# Refining a minibinder against transcription elongation factor 1 homolog

A proline, set with a phenylalanine between two cysteines, marked the binding site on transcription elongation factor 1 homolog from Pentapetalae. Its loop lay beside a helix bearing both hydrophobic and acidic side chains.

Target sequence: MGKRKSRAKPAPKKRMDKLDSFFSCPFCNHGSSVECRIDMKNMIGEAICRICQESFSTTVTALTEPIDIYSEWIDECERVNNLEDYGD

Starting binder, 89 residues: PSPMERKAMLLRYFNEFAERTVERLARERGMMPEDAERVKNLMRVVVEMLVKQHSPEEMERDVAKFERIAEEMAEKLARLIALFRAKNQ

The predicted pose of the binder on its target:
Amino acid sequence: MGKRKSRAKPAPKKRMDKLDSFFSCPFCNHGSSVECRIDMKNMIGEAICRICQESFSTTVTALTEPIDIYSEWIDECERVNNLEDYGD
Amino acid sequence: PSPMERKAMLLRYFNEFAERTVERLARERGMMPEDAERVKNLMRVVVEMLVKQHSPEEMERDVAKFERIAEEMAEKLARLIALFRAKNQ
């Protein structure tokens, strides 16, 4: 569940900057549409594009940063696109 | 200089580094100008995040580390954009 936008419920006002996306999506080329989150409780990192809904999750360590999650997502995108070429 | 001024200088430095890196990759790989521009735009956000998430002291102490990170990301993004173009052919 990503955060819902523009629903009737109030969002936490003090964390509006965290709702802004940190990175640009290479698929839809919308700036700052990709939110990278790190859940240290479950040691999971997630990236999701709010525009095209492409998403990625991976396990993280205490040293993992959002750029690492974005980097891994880009690697996965490349890998998948190479497999699709082969499959077609 | 203040921490804010140091971050502004680092942002300028790494944006210029990333732009030169993308321009070099575009020449080496024969990228279309529009694809190179896409990669530059993606990299501006990457650089902004690096500067936001690291202290000026850390980045100044090991500029080569952050140059390597930016260069590797630029290479990855350039490869991905090239794959997208190939699939549109």

Binder helix 2 ran along the target loop around Phe23 and Pro26, while helix 4 lay against the target helix from Ile67 to Asn81. All structures and binding effects described here were computed, not measured. Each design was made from the incumbent, the best design up to that point, and compared with it.

## 1. Met73Trp, Arg79His, Lys87Tyr

All three swaps fell in binder helix 4. Met73 had rested against the target's Ile67, Tyr70 and Ser71, while Arg79 and Lys87 had formed salt bridges with target Glu78 and Glu84, respectively.

Predicted binding was far weaker, and no reliable pose emerged. Tryptophan may have been too bulky, and removing two positive charges probably hurt beside an acidic surface, but these effects could not be separated.

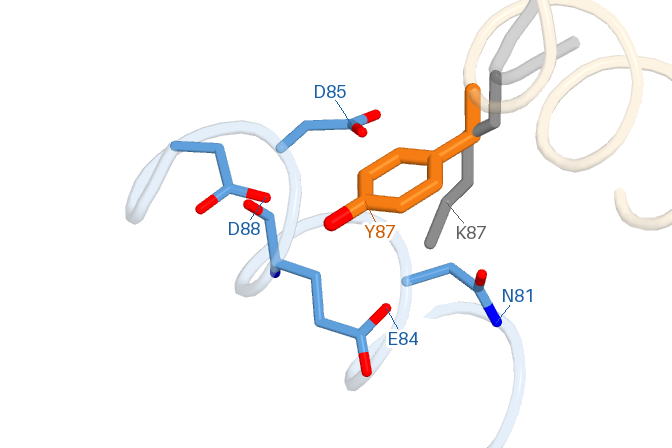
Lys87Tyr overlaid on the earlier pose, with the old side chain gray, the new one orange, and target Asn81, Glu84, Asp85 and Asp88 blue. Each close-up shows one of several predicted models, with close polar atoms joined by dashes; the text counts only contacts that most of the models share.

## 2. Arg79Glu, Leu83Ser, Phe84His, Lys87His

Toward the end of helix 4, Leu83 had touched target Glu78 and Asn82, and Phe84 had covered target Pro26 and Phe27. Arg79 and Lys87 had supplied salt bridges.

This design ranked far worse and could not be placed on the target with confidence. Plausibly the new glutamate repelled target Glu78, while the polar replacements at 83 and 84 gave up hydrophobic packing.

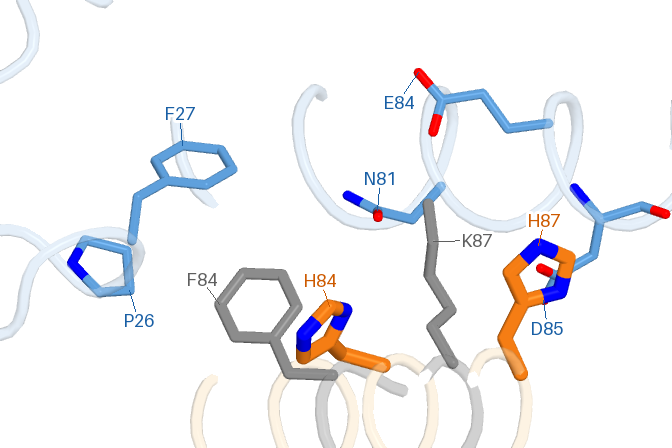
Phe84His and Lys87His overlaid on the earlier pose, near target Pro26, Phe27, Asn81 and Glu84.

## 3. Arg38Gln, Gln53His, Phe84Leu

In helix 2, Arg38 had hydrogen-bonded to the backbone of target Pro26, and Gln53 had only grazed target Glu65, Pro66 and Ile67. Phe84, in helix 4, had leaned on target Pro26 and Phe27.

Predicted binding improved, making this design the incumbent. Gln38 kept the backbone bond, His53 met target Leu19 and hydrogen-bonded to Ser21, and Leu84 stayed on target Phe27. Binder Ile81 also reached target Pro26. A closer fit to the loop may explain the gain, though no single swap could be credited.

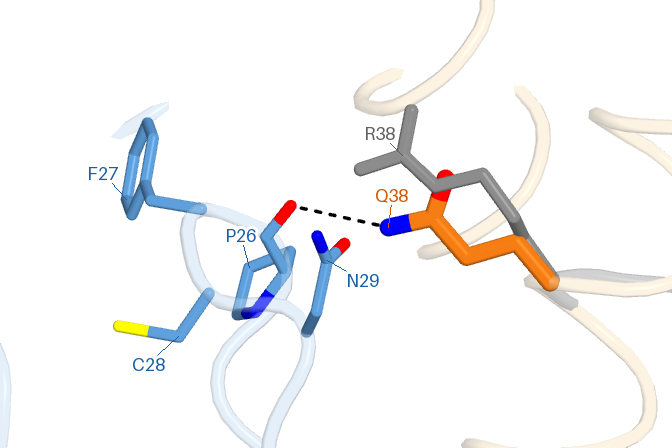
Arg38Gln beside target Pro26, Phe27, Cys28 and Asn29.

## 4. Lys52Phe, Lys76Gln, Lys87Asn

Lys52 in helix 2 had brushed target Leu19 and Asp20. In helix 4, Lys76 had bonded to target Ser71 and Asp75, and Lys87 had paired with target Glu84 and Asp85.

The result was a large predicted loss, with no trustworthy pose. Neutral amides cannot form salt bridges, so weaker attraction to the target's carboxylates was a likely contributor.

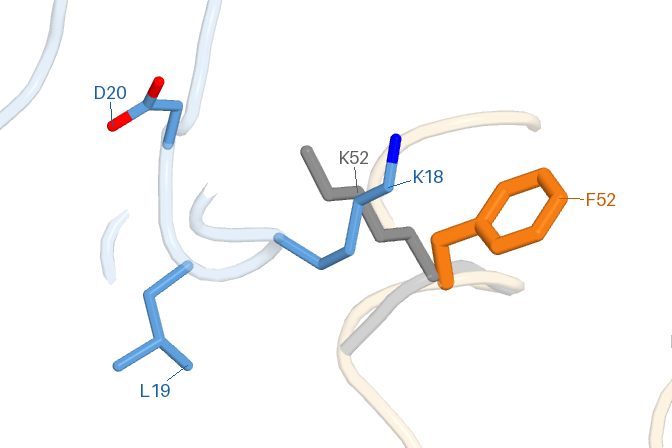
Lys52Phe overlaid on the earlier pose, near target Lys18, Leu19 and Asp20.

## 5. Ile69Arg

Ile69, in helix 4, had made only glancing contact with target Ile67.

Predicted binding was essentially unchanged, and the incumbent stayed. Arg69 formed a salt bridge with target Asp68, but an ion pair at the edge of an interface may barely repay the cost of displacing water.

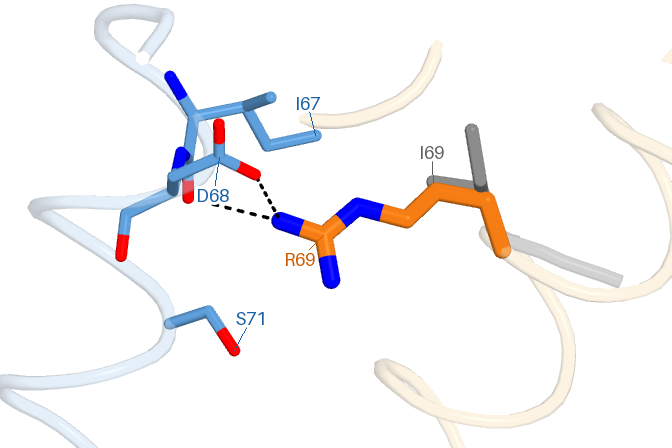
Ile69Arg with target Ile67, Asp68 and Ser71.

## 6. Met49Gln, Arg79Lys, Leu84Arg

Met49 in helix 2 had lain against target Ser21 and Phe23. In helix 4, Arg79 had paired with target Glu78, and Leu84 had touched target Phe27.

The combination was computed to be unfavorable. Yet Lys79 kept the salt bridge, Gln49 hydrogen-bonded to target Ser21 and the Phe22 backbone, and Arg84 bonded to the backbone of target Pro26 and Phe27. Binder His53 lost contact with target Leu19. Polar groups beside aromatic rings perhaps cost more in desolvation than their hydrogen bonds returned.

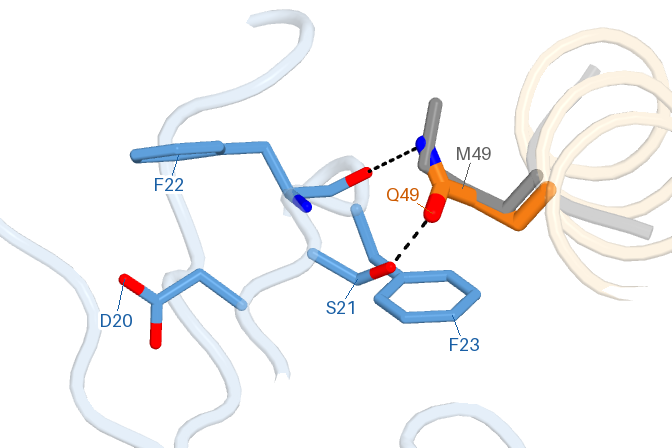
Met49Gln facing target Asp20, Ser21, Phe22 and Phe23.

## 7. Leu50Phe

Leu50, in helix 2, had sat against target Ile67.

The design ranked about level with the incumbent and was set aside. Phenylalanine touched the same isoleucine and found no further partner, so its extra bulk apparently added nothing useful.

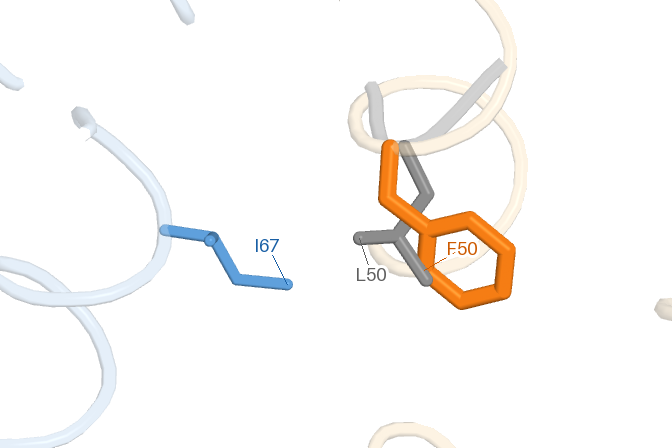
Leu50Phe next to target Ile67.

## 8. Ile81Tyr

In the incumbent, Ile81 of helix 4 had contacted the ring of target Pro26.

Predicted binding was reduced. Tyr81 hydrogen-bonded to target Asn29 instead of covering the proline, and binder Gln38 lost its bond to that proline's backbone. The longer side chain seemed to fit this loop less well than compact isoleucine.

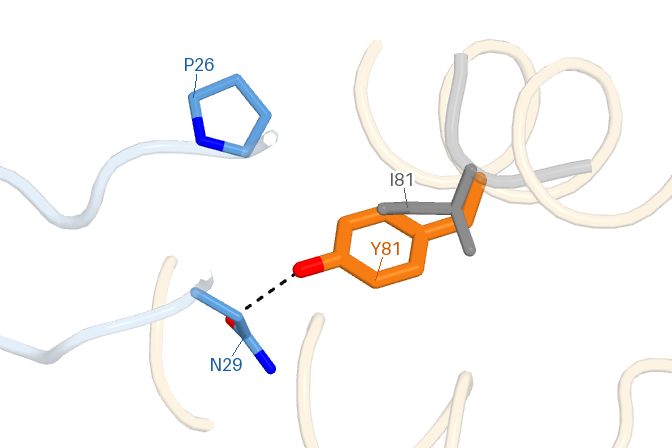
Ile81Tyr with target Pro26 and Asn29.

## 9. His53Leu

At the end of helix 2, His53 had touched target Leu19 and hydrogen-bonded to target Ser21.

There was no clear predicted gain or loss, so histidine remained. Leu53 settled against target Pro66, possibly trading a polar contact for a hydrophobic one of similar worth.

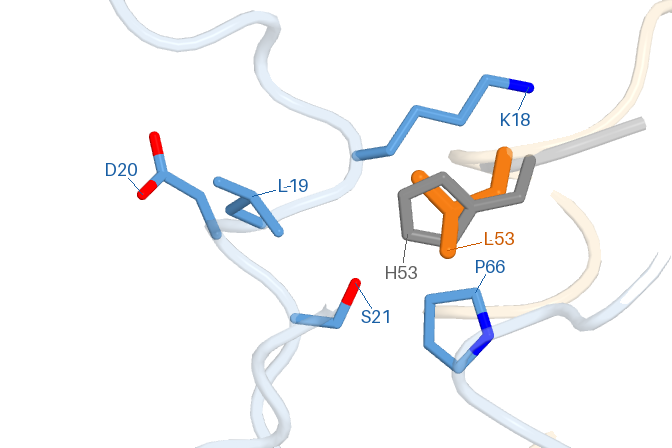
His53Leu among target Leu19, Asp20, Ser21 and Pro66.

## 10. Lys52Arg

Lys52 of helix 2 had scarcely reached target Leu19 and Asp20.

The swap was computed to be neutral and was not kept. Arginine preserved the charge and lay against target Leu19, a contact probably too peripheral to matter.

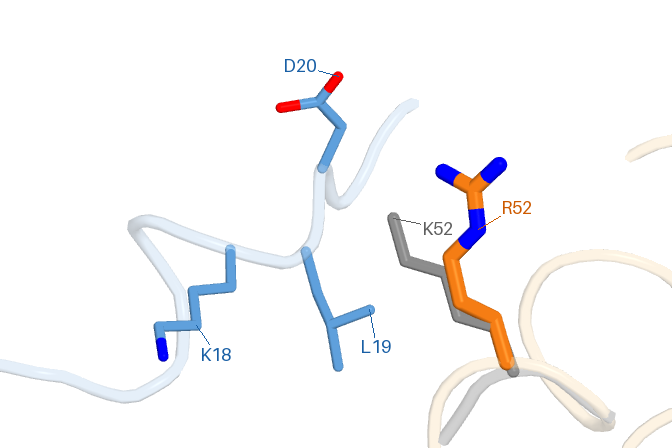
Lys52Arg near target Lys18, Leu19 and Asp20.

## 11. Val45Tyr

Val45, midway along helix 2, had contacted target Phe23.

Predicted binding stayed about the same, and valine was retained. Tyr45 spread across target Phe23, Ser24, Gly31 and Ser32. The contacts did not explain why this wider footprint brought no benefit.

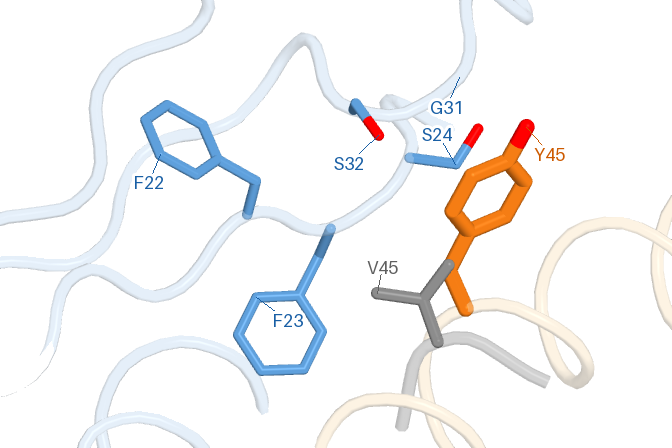
Val45Tyr with target Phe23, Ser24, Gly31 and Ser32.

## 12. Leu42Met

Leu42 in helix 2 had nestled against target Ser24 and Pro26.

Predicted binding was stronger, and this design became the incumbent. Met42 kept both partners, binder Leu84 now reached target Pro26, and binder Gln38 moved its hydrogen bond from that proline to target Asn29. Flexible, unbranched methionine may have let the surrounding side chains settle more snugly on the loop.

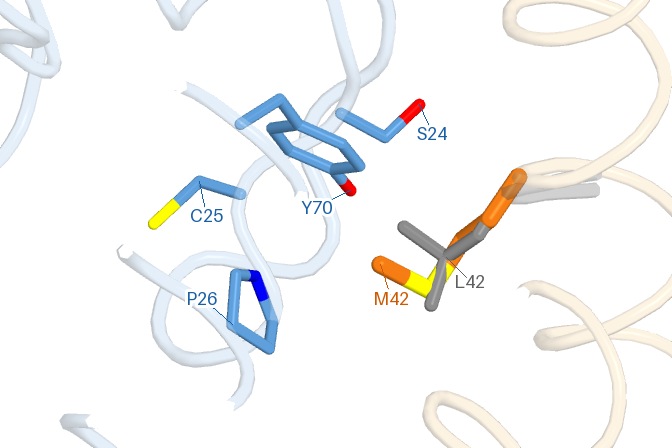
Leu42Met beside target Ser24, Cys25, Pro26 and Tyr70.

## 13. Met42Asn, Met49Glu, Leu83Lys

In helix 2, Met42 had covered target Ser24 and Pro26, and Met49 had covered target Ser21 and Phe23. Leu83 in helix 4 had touched target Glu78 and Asn81.

Together the swaps were computed to be strongly unfavorable. Asn42, Glu49 and Lys83 hydrogen-bonded to target Tyr70, Ser21 and Asn82, respectively. However, binder positions 42 and 81 both left target Pro26, and Lys87 left target Asn81. As in design 6, new hydrogen bonds apparently could not make up for lost hydrophobic side chains.

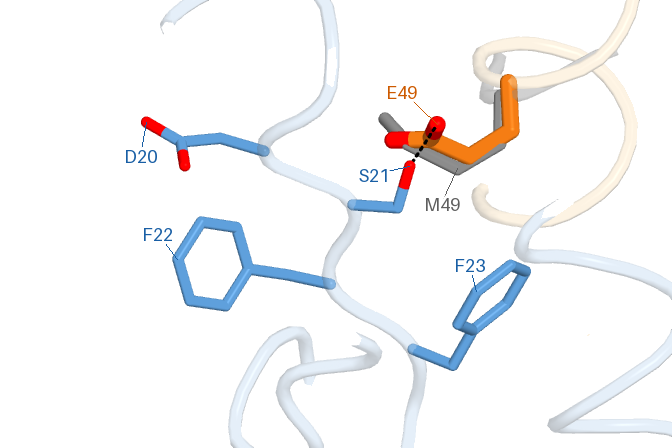
Met49Glu facing target Asp20, Ser21, Phe22 and Phe23.

## 14. Ile69Arg

This helix 4 swap recurred on the incumbent carrying Met42, where Ile69 still only skimmed target Ile67.

Predicted binding again hardly moved, and isoleucine stayed. Arg69 now bridged to both Glu65 and Asp68 of the target, reinforcing the inference that ion pairs were worth little at this spot.

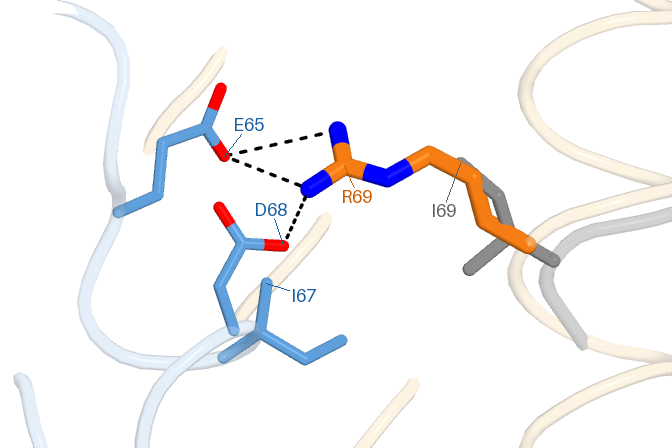
Ile69Arg with target Glu65, Ile67 and Asp68.

## 15. Leu11Val, Glu37Gln, Glu75Arg

These binder residues sat in helices 1, 2 and 4, respectively, and none had been in consistent contact with the target.

The design ranked alongside the incumbent and was not carried forward. The new side chains also stayed off the interface, which probably accounted for the tolerance.

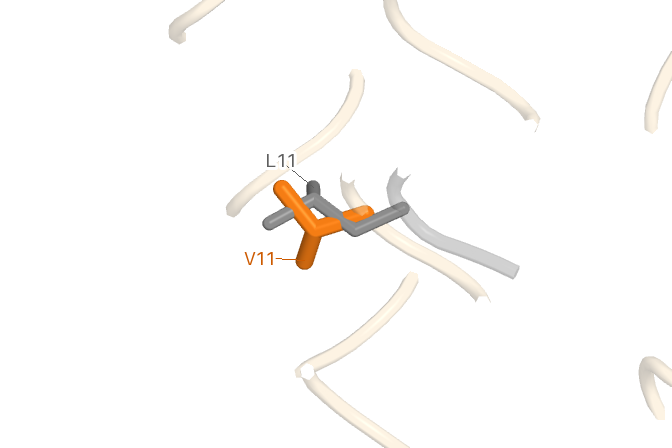
Leu11Val, with no target residue near enough to draw.

## 16. Arg29Lys, Met32Tyr, Ala36Val, Ala78Val

Arg29 lay in binder helix 1, Met32 in the following loop, Ala36 in helix 2 and Ala78 in helix 4. None had made lasting contact with the target.

A predicted gain made this design the incumbent. The replacements made no lasting contact either, although binder Gln38 shifted its hydrogen bond from target Asn29 back to the Pro26 backbone. The contacts did not explain the gain; altered packing within the binder was one possibility.

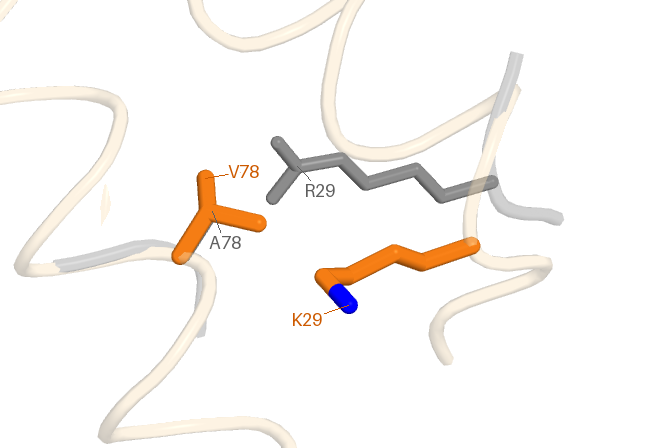
Arg29Lys and Ala78Val, with no target residue close enough to show.

## 17. Leu50Tyr

Leu50 of helix 2 had continued to rest on target Ile67.

Predicted binding was about unchanged, so leucine stayed. Tyr50 had no stable target partner, which, together with design 7, suggested that this position contributed little.

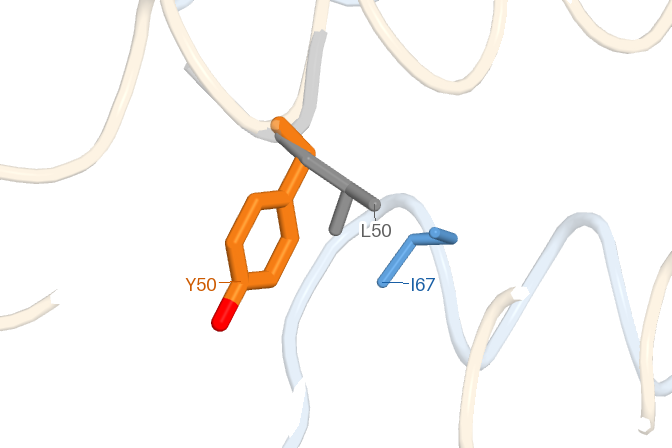
Leu50Tyr near target Ile67.

## 18. Val45Ile, Lys76Gln, Leu77Asp, Ile81Val

Val45 in helix 2 had touched target Phe23. In helix 4, Lys76 had bonded to target Ser71 and Asp75, Leu77 had pressed against target Ile74, and Ile81 had met target Pro26.

Predicted binding was sharply reduced, and no dependable pose was found. Aspartate facing a hydrophobic isoleucine was a likely cause, as was removal of the Lys76 salt bridge, but neither was tested alone.

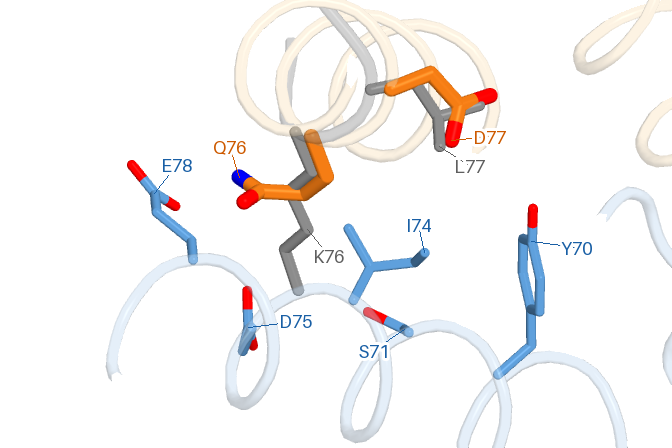
Lys76Gln and Leu77Asp overlaid on the earlier pose, near target Tyr70, Ser71, Ile74 and Asp75.

## The final design

Design 16 was the best overall and ranked far better than the start. It carried Arg38Gln, Gln53His and Phe84Leu from design 3, Leu42Met from design 12, and its own Arg29Lys, Met32Tyr, Ala36Val and Ala78Val. Its interface was predicted with confidence.

Final sequence: PSPMERKAMLLRYFNEFAERTVERLAREKGMYPEDVEQVKNMMRVVVEMLVKHHSPEEMERDVAKFERIAEEMAEKLVRLIALLRAKNQ

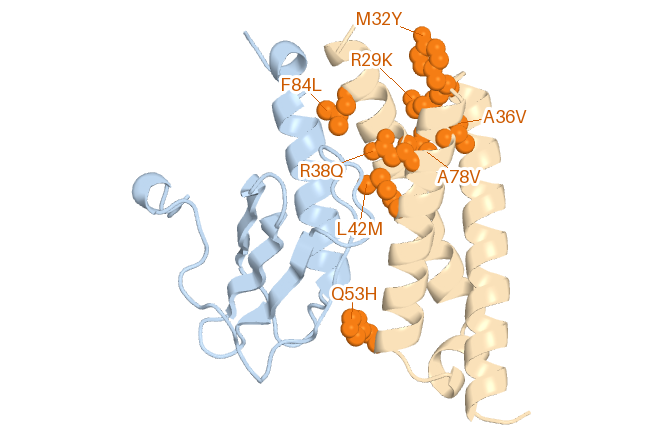
The final complex, with the target pale blue, the binder pale orange, and side chains that differ from the start as orange spheres.

## What this target wanted from a binder

The predictions favored nonpolar, nonaromatic side chains around target Pro26: binder Met42, Leu80, Ile81 and Leu84. Single swaps supported methionine over leucine at 42 and isoleucine over tyrosine at 81, while Gln38 supplied a hydrogen bond to the proline's backbone. The hydrophobic face continued with Val45 and Met49 on target Phe23, Met73 on target Ile67 and Tyr70, and Leu77 on target Ile74.

Along the target's acidic stretch, the predictions favored keeping positive charge at binder positions 76, 79 and 87, although that evidence came only from combined swaps. Binder positions 45, 50, 52, 53 and 69 tolerated the single swaps tried without a predicted gain.

The designs to avoid, by these predictions, were those that stripped away those positive charges or put polar and charged groups into the central hydrophobic face, even when new hydrogen bonds formed.